A binder for this site on the guanylate cyclase domain-containing protein from Sorangium has to deal with two kinds of chemistry at once. The helices present hydrophobic side chains right beside acidic ones, and a loop near the C-terminus mixes greasy residues with exposed backbone.

The target sequence is: MITDISAFSSSKLEIGSAVKVPSATVLFVDMRSSTRRAYELGAAKTYITMHSLLPALAHIVAEQNGYIVGFRGDGLFAVFGIDSNGNPSIGAKAVGTACQAGCYMVEAVEAAVNPILEAFDIPGDVAVGVGVDAGEIVITKIGLQGMWEITAYGDAVNRAAKLCSKGSGQVIVSTEAQTNIGTSKNGKLKISKYIPFDDNLFGQVVTSDASLLPAKMSLLG

The starting nanobody, numbered sequentially along its chain, is: QVQLVESGGGLVQPGGSLRLSCAASGITSDNNVMGWYRQAPGKQRELVARSSYSGRTKYADSVKGRFTISRDNDKSTVYLQMNSLKPEDTAVYYCNIVEVFSIFGDFSTSWGQGTQVTVSS

Computed backbone of the complex, before any changes:
């Protein structure tokens, strides 16, 4: 059960047009040390690793009502806080949900993805970093007839990507976006350490006491 | 699904030993990995040790040389021998199984309810 970008109105764009989304929550997740692992494993085991990792991450996005904008090499990026037409619903108020999704991803990598790899005699040492930010984005269809993709642009996209790069086995949210978590009953989230990630900008590490459980996932159905 | 029953937790002095057991029932795939994870208050759950059906093992760096995982496939049981226990080993220890049906995301996971291990003088 994977939610892709074709499920909301941006998928109906003509090439070169765009939808402005005034408020959205953006999440990036990608694997650490992917170049080194690819050298050590070779193409076949890297292929198996990606097919264990990326569907698990995508499943969590879907369960947390996010929309995947795209798979990006060894990771993906997703948008939360928009409706099925690509319009804001709760926008930046989805930061808590996205952070919880990131915490689920970190645990699923260690407790599901890595064991799956070990069952196939591949080292189960995958780790991911997760970055979260919120703000205005533009969703667009870019390319040529027959050769196009859907993607997103905006400061929130760039900052989430930078935050993603700053941790291993960690979820990092921008300090500005963190204020949207508040004292809500997502109160299983715990905010700690400041992490510099850009000039005069900081993120904070997010952890969760909530038990992770994608108890079951099947791609065969 | 798979039901997991942990036993063997308790209170122990630093330097002591405990042996955890986890019996599984309802396993439907021989391609499975069983293991132990632990969670201390205010921390995320972390790996302790895993063992595949074929006997491939993995340990967290913090427990290497002190803990030994083993499994008895005929009894569907995994064990964790914990020696030279330290106060930082204090946590709830959870048994886990991952049943793998295909590498393409076709798996199931089950967790035990956890058993408390407390290391204090």
């Amino acid at each position: 059960m994977i939610t892709d970008i074709s499920a909301f109105s941006s998928s109906k764009l003509e090439i070169g047009s765009a939808v402005k989304v005034p408020s959205a929550t953006v999440l990036f997740v990608d694997m650490r040390s992917s170049t080194r692992r690819a050298y050590e494993l070779g193409a076949a085991k890297t292929y198996i690793t990606m097919h264990s990792l990326l569907p698990a991450l995508a499943h969590i996005v879907a369960e947390q009502n996010g929309y995947i904008v795209g798979f990006r090499g060894d990771g993906l990026f997703a948008v939360f806080g928009i409706d099925s037409n690509g319009n804001p619903s709760i926008g930046a108020k989805a930061v808590g949900t996205a952070c919880q999704a990131g915490c689920y991803m970190v645990e699923a990598v260690e407790a599901a993805v890595n064991p799956i790899l070990e069952a196939f005699d591949i080292p189960g040492d995958v780790a991911v970093g997760v970055g979260v930010d919120a703000g205005e984005i533009v969703i667009t269809k870019i390319g040529l007839q027959g050769m196009w993709e859907i993607t997103a642009y905006g400061d929130a996209v760039n900052r989430a990507a930078k935050l993603c790069s700053k941790g291993s086995g960690q979820v990092i949210v921008s300090t500005e976006a963190q204020t949207n978590i508040g004292t809500s009953k997502n109160g299983k989230l715990k905010i700690s350490k400041y992490i510099p990630f850009d000039d005069n900008l900081f993120g904070q590490v997010v952890t969760s006491d909530a038990s992770l459980l994608p108890a079951k996932m099947s791609l065969l159905g | 699904q798979v039901q997991l029953v942990e036993s063997g937790g308790g209170l122990v002095q630093p330097g002591g030993s405990l042996r955890l057991s986890c019996a599984a029932s309802g396993i439907t795939s021989d391609n499975n990995v069983m293991g132990w994870y632990r969670q201390a208050p205010g921390k995320q759950r972390e790996l302790v040790a895993r063992s595949s059906y074929s006997g491939r093992t993995k340990y967290a760096d913090s427990v290497k040389g002190r803990f030994t995982i083993s499994r008895d496939n005929d009894k569907s049981t995994v064990y964790l021998q914990m020696n030279s226990l330290k106060p930082e080993d204090t946590a709830v220890y959870y048994c886990n199984i991952v049943e793998v049906f295909s590498i393409f995301g076709d798996f199931s996971t089950s967790w035990g309810q956890g058993t408390q291990v407390t290391v204090s003088s």

All structures and binding outcomes here come from computation, and none has been measured. At the start, the binder's CDR3 lays Val100, Ile103, Phe104 and Phe107 against the helices and pairs its backbone with the target loop at Ala215 and Met217. From CDR2, Arg50 and Arg56 reach the target's carboxylates.

Variant 1, V100M+F107M: predicted binding deteriorates sharply versus the starting design. The binder's Val100 sat against target Ile116, Ala119 and Phe120, and its Phe107 against Ala112, Ile116 and Met217. With both replaced by methionine, no reliable complex emerges. Hydrophobicity alone is apparently insufficient, and shape may matter at one or both positions.

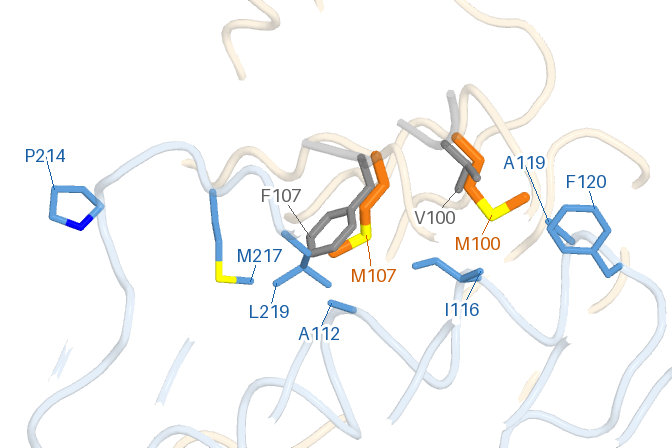
F107M and V100M near target Ile116, Phe120 and Met217, with old side chains gray, new ones orange and target residues blue. Dashes in these pictures mark polar contacts in a single prediction; the discussion ignores those that don't recur across predictions.

R50Q+I103S+D106L is flagged for a large predicted loss of affinity. The binder's Arg50 formed salt bridges with target Glu110 and Glu118, which neutral glutamine cannot do. Serine also removes the bulk that binder Ile103 placed against target Ile48 and Phe120, while leucine replaces an aspartate beside target Ser218 and Leu220. The nanobody cannot be placed with confidence, and the three effects cannot be separated.

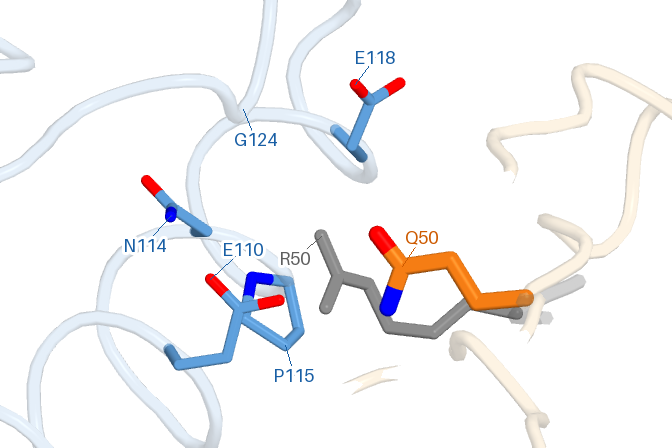
R50Q beside target Glu110, Pro115 and Glu118.

The computed binding call for R50T+F107Q is a heavy loss. Threonine lacks the reach and charge that binder Arg50 offered the target's glutamates, and glutamine puts an amide where the ring of binder Phe107 met nonpolar side chains. Either could account for the absence of a convincing binding mode.

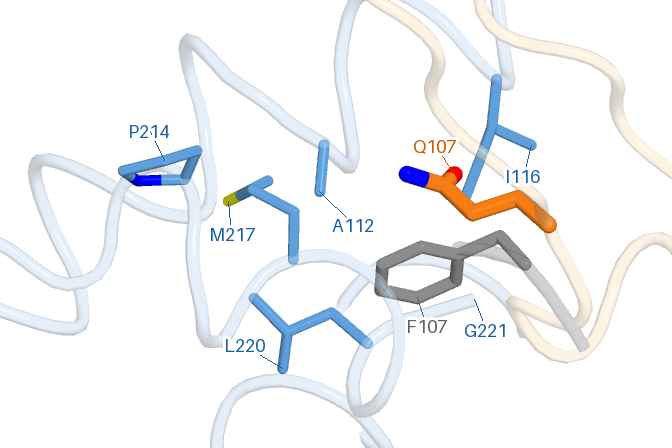
F107Q among target Ala112, Ile116 and Met217.

N31I+K58Y is predicted to be unfavorable for binding. In CDR1, Ile31 rests on target Phe120, which the asparagine only grazed. But binder Tyr58 gives up the lysine's hydrogen bond to the backbone of target Gly124 and merely brushes Glu118, and binder Thr109 loses its backbone bond to target Ala215. The added packing seems not to repay these losses.

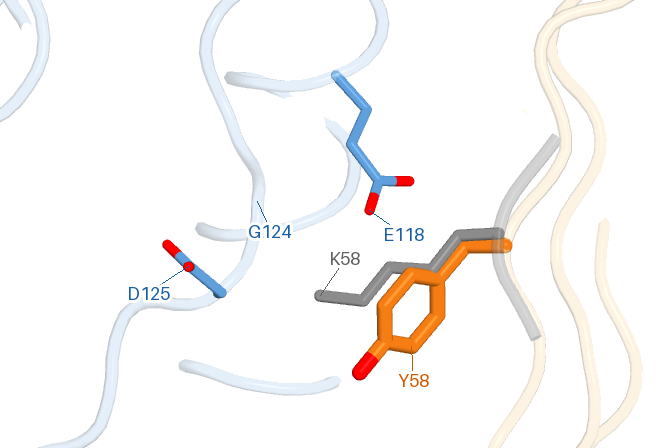
K58Y near target Glu118, Gly124 and Asp125.

Modelled binding strength for V33N+T109K seems far lower than for the starting design, still the best so far. The binder's Val33 covered target Pro115 and Ala119, a patch with little to offer asparagine. Its Thr109 hydrogen-bonded to the backbone of target Pro214 and Ala215, where a long, charged lysine may fit poorly. No dependable structure is available to decide between these explanations.

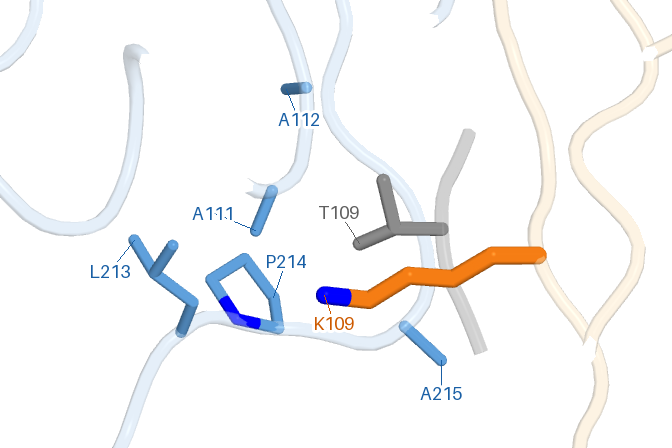
T109K beside target Leu213, Pro214 and Ala215.

When R50I+R56H is introduced, the predicted complex is weaker. Binder Ile50 still lies against target Pro115 and Glu118, but without the arginine's salt bridges, and binder His56 makes a hydrogen bond to target Asp121 in place of an ion pair. The backbone bond from binder Thr109 to target Ala215 also goes. Removing positive charge opposite this acidic stretch is a likely cost.

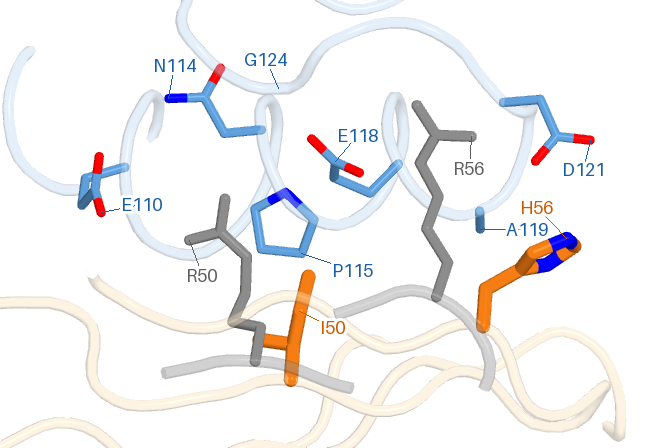
R50I and R56H facing target Glu110, Glu118 and Asp121.

Variant 7, F107R+S108W: computed binding deteriorates versus the best design so far. Binder Arg107 stretches along target Ile116, Met217 and Leu220, and binder Trp108 leans on target Lys216, which serine scarcely reached. Meanwhile binder Phe104 leaves target Tyr47. Despite the new contacts, a charged group is probably a poor replacement for a phenyl ring in such nonpolar surroundings.

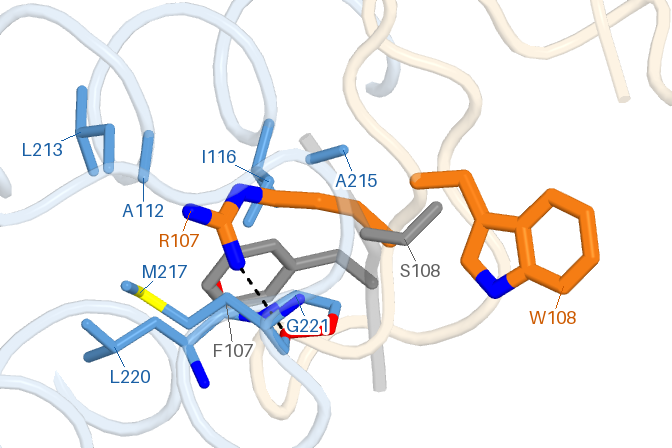
F107R and S108W near target Ile116, Ala215, Met217 and Leu220.

K58D+N96F+D106R draws a flag for a steep drop in expected affinity. Aspartate replaces the binder lysine that bonded to target Gly124, bringing negative charge near Glu118 and Asp125. In CDR3, Asn96 hardly met target Ala111 and Asp106 lay against target Ser218 and Leu220; both become much larger. Repulsion and crowding are plausible, though the complex is too uncertain to show either.

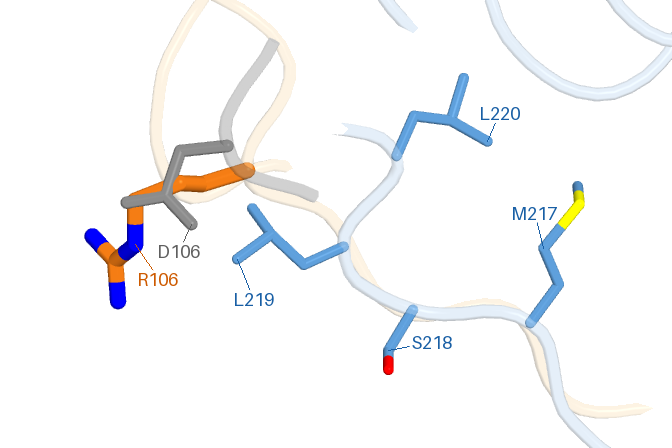
D106R alongside target Met217, Ser218 and Leu220.

For R50S+T109V, the predicted binding call is a loss. Binder Ser50 makes no lasting contact, although binder Arg56 picks up a salt bridge to target Glu118. Binder Val109 keeps the backbone pairing with target Ala215 but has no hydroxyl to donate to Pro214. Both substitutions remove polar interactions, so both may contribute.

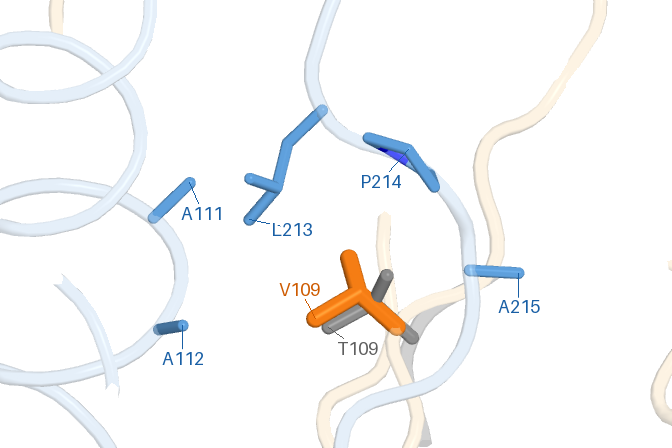
T109V next to target Pro214 and Ala215.

R50S+D106L is unfavorable for modelled binding. Again binder Ser50 sits idle and Arg56 engages target Glu118, this time surrendering its salt bridge to Asp121. Binder Leu106 only skims target Leu220 and Gly221, engaging the loop less than aspartate did. Together, the two serine variants suggest that the binder's Arg56 cannot fully cover for Arg50.

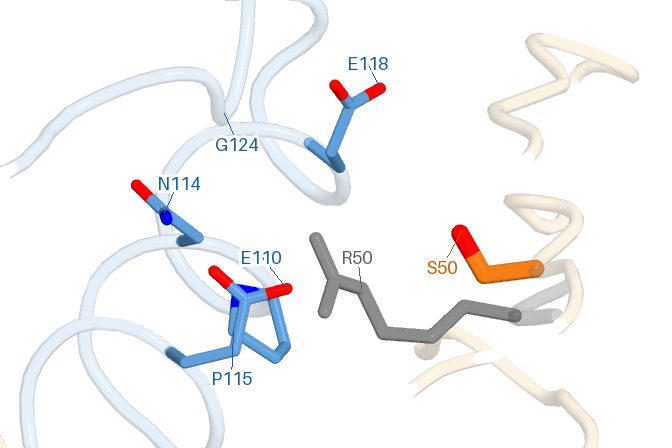
R50S opposite target Glu110, Asn114 and Glu118.

Predicted binding strength for N31G+V100I seems higher than for the best design so far, and both substitutions are carried forward. The local contacts do not explain it: binder Gly31 has no steady partner, and Ile100 retains target Ile116 while losing Ala119 and Phe120. The benefit may lie elsewhere, since binder Lys58 gains a salt bridge to target Glu118 and framework Gln44 meets target Val106.

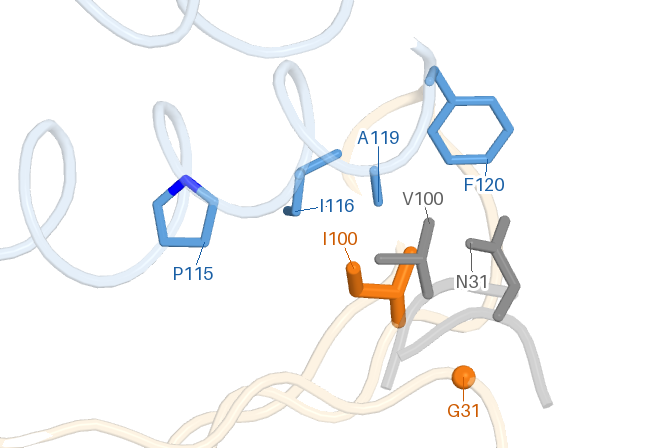
V100I and N31G near target Ile116, Ala119 and Phe120.

When R50M+G105W is introduced into this new design, the complex is expected to be much weaker. Methionine cannot reproduce the ion pairs of binder Arg50. Binder Gly105 lay just within reach of target His51, Met217 and Leu219, and tryptophan may overfill that space. With no trustworthy placement and the arginine gone too, that remains a guess.

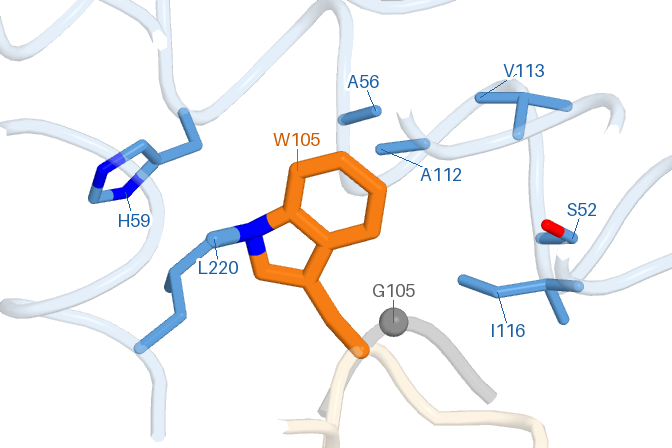
G105W amid target Ser52, Ala56, Ile116 and Leu220.

Variant 13, G31N+G105L+S108E: predicted binding improves over the best design so far, and all three are kept. Binder Leu105 nestles against target Ala56, Met217 and Leu219, apparently filling a hydrophobic space that glycine left empty. Binder Glu108 contacts target Lys216 where serine had no stable partner; the charges are complementary, though no salt bridge appears. The restored binder Asn31 just grazes target Ala119 and Phe120. The nanobody also shifts, rearranging its framework contacts, so no single substitution can take the credit.

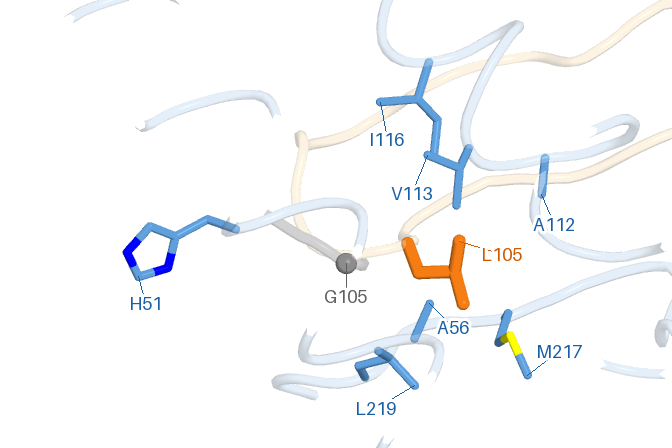
G105L among target Ala56, Met217 and Leu219.

The flag on I103P+F104Y is a predicted loss of affinity. Binder Pro103 preserves the isoleucine's contacts with target Ile48, Phe120 and Ser52. Binder Tyr104 stays on target His51 but loses Leu220, perhaps because the hydroxyl favors a different ring position. Other contacts are exchanged, including the loss of a bond from binder Arg56 to the backbone of target Asp121, which leaves the cause unclear.

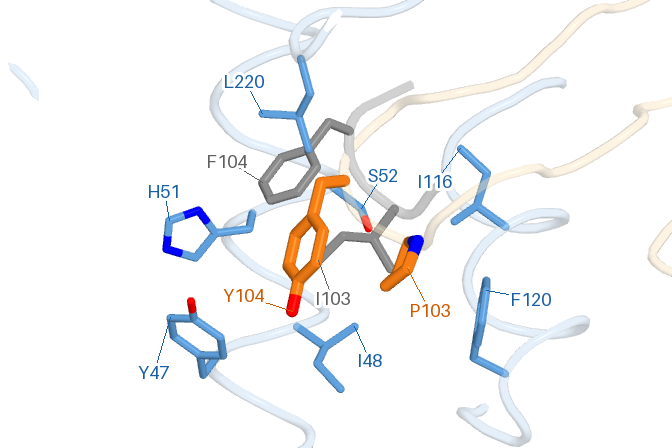
I103P and F104Y near target Ile48, His51, Phe120 and Leu220.

The computed call for V98I+D106N is a loss of binding. Binder Ile98 extends the valine's contact with target Pro115 to Ala112 and Ile116, but binder Asn106 drops the aspartate's hydrogen bond to target Ser218. The binder's Val33 and Arg56 lose contacts too. The missing bond may matter, or the extra methyl group may nudge the nanobody along the helix.

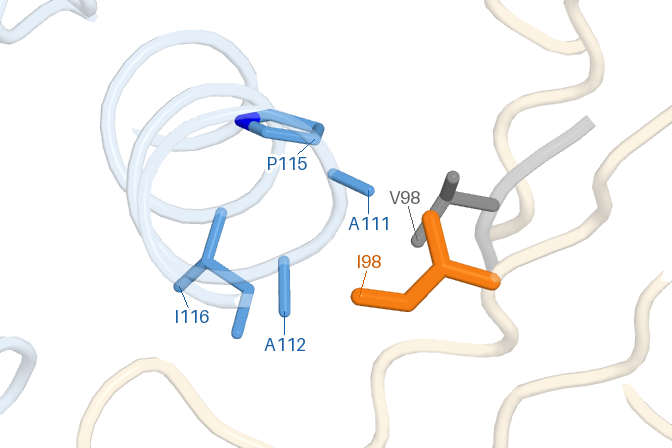
V98I against target Ala112, Pro115 and Ile116.

R56L+V98P+E108D is strongly unfavorable for predicted binding. Binder Arg56 lay along target Glu118, Asp121 and Ile122, holding Asp121 by both a salt bridge and a bond to its backbone; leucine keeps none of this. The shorter binder Asp108 no longer reaches target Lys216. Binder Pro98 still meets target Pro115, although proline could strain the base of CDR3.

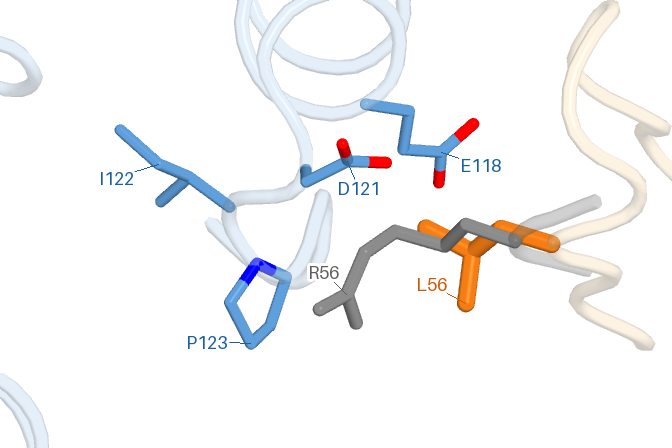
R56L beside target Glu118, Asp121 and Ile122.

Modelled binding strength for K58R+I100V seems higher than for variant 13, the best design so far, and the pair is retained. Binder Lys58 had only glancing contact with target Glu118, Gly124 and Asp125; the longer arginine lies against them and hydrogen-bonds to the Gly124 backbone. Returning to valine at binder position 100 adds target Phe120 to Ile116 and Ala119. Either change could supply the gain.

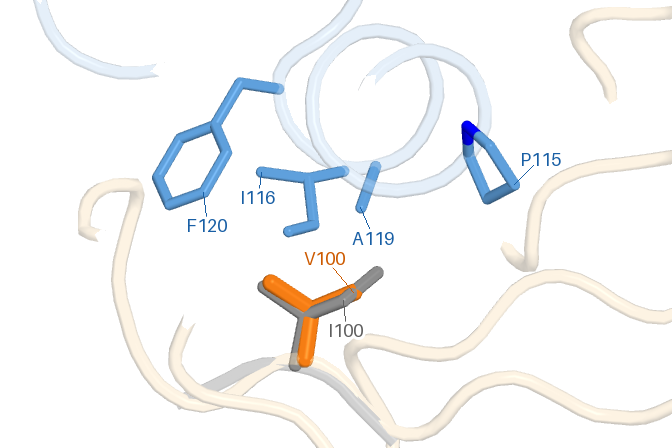
I100V next to target Ile116, Ala119 and Phe120.

This variant is the best overall, with a confidently modelled interface and far better predicted binding than the start. Because binder positions 31 and 100 have reverted, the net change is K58R+G105L+S108E.

Its sequence is: QVQLVESGGGLVQPGGSLRLSCAASGITSDNNVMGWYRQAPGKQRELVARSSYSGRTRYADSVKGRFTISRDNDKSTVYLQMNSLKPEDTAVYYCNIVEVFSIFLDFETSWGQGTQVTVSS

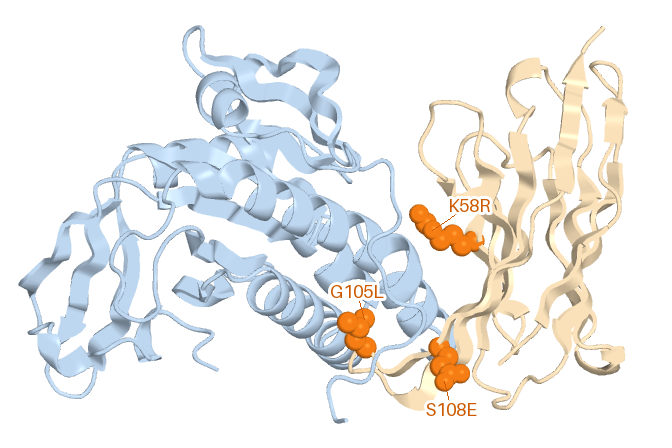
The whole final complex, with the target pale blue, the binder pale orange and side chains that differ from the start as orange spheres.

The predictions favor a positively charged CDR2 facing the target's acidic stretch: binder Arg50 for target Glu110 and Glu118, Arg56 for target Asp121, and Arg58 for the target backbone at Gly124. Every variant that replaces binder Arg50 or Arg56 fares worse, although always in company with other substitutions.

Against the helices, they favor well-fitted hydrophobic side chains on the binder: valine at 33 and 98, valine or isoleucine at 100, isoleucine at 103, leucine at 105, and phenylalanine at 104 and 107. Along the target's C-terminal loop, they favor binder Asp106 for Ser218, binder Glu108 for Lys216, and backbone pairing through binder Phe107 and Thr109. The changes to avoid, on this computed evidence, are stripping positive charge from CDR2, putting polar groups on the hydrophobic patch, and adding bulk at the expense of hydrogen bonds.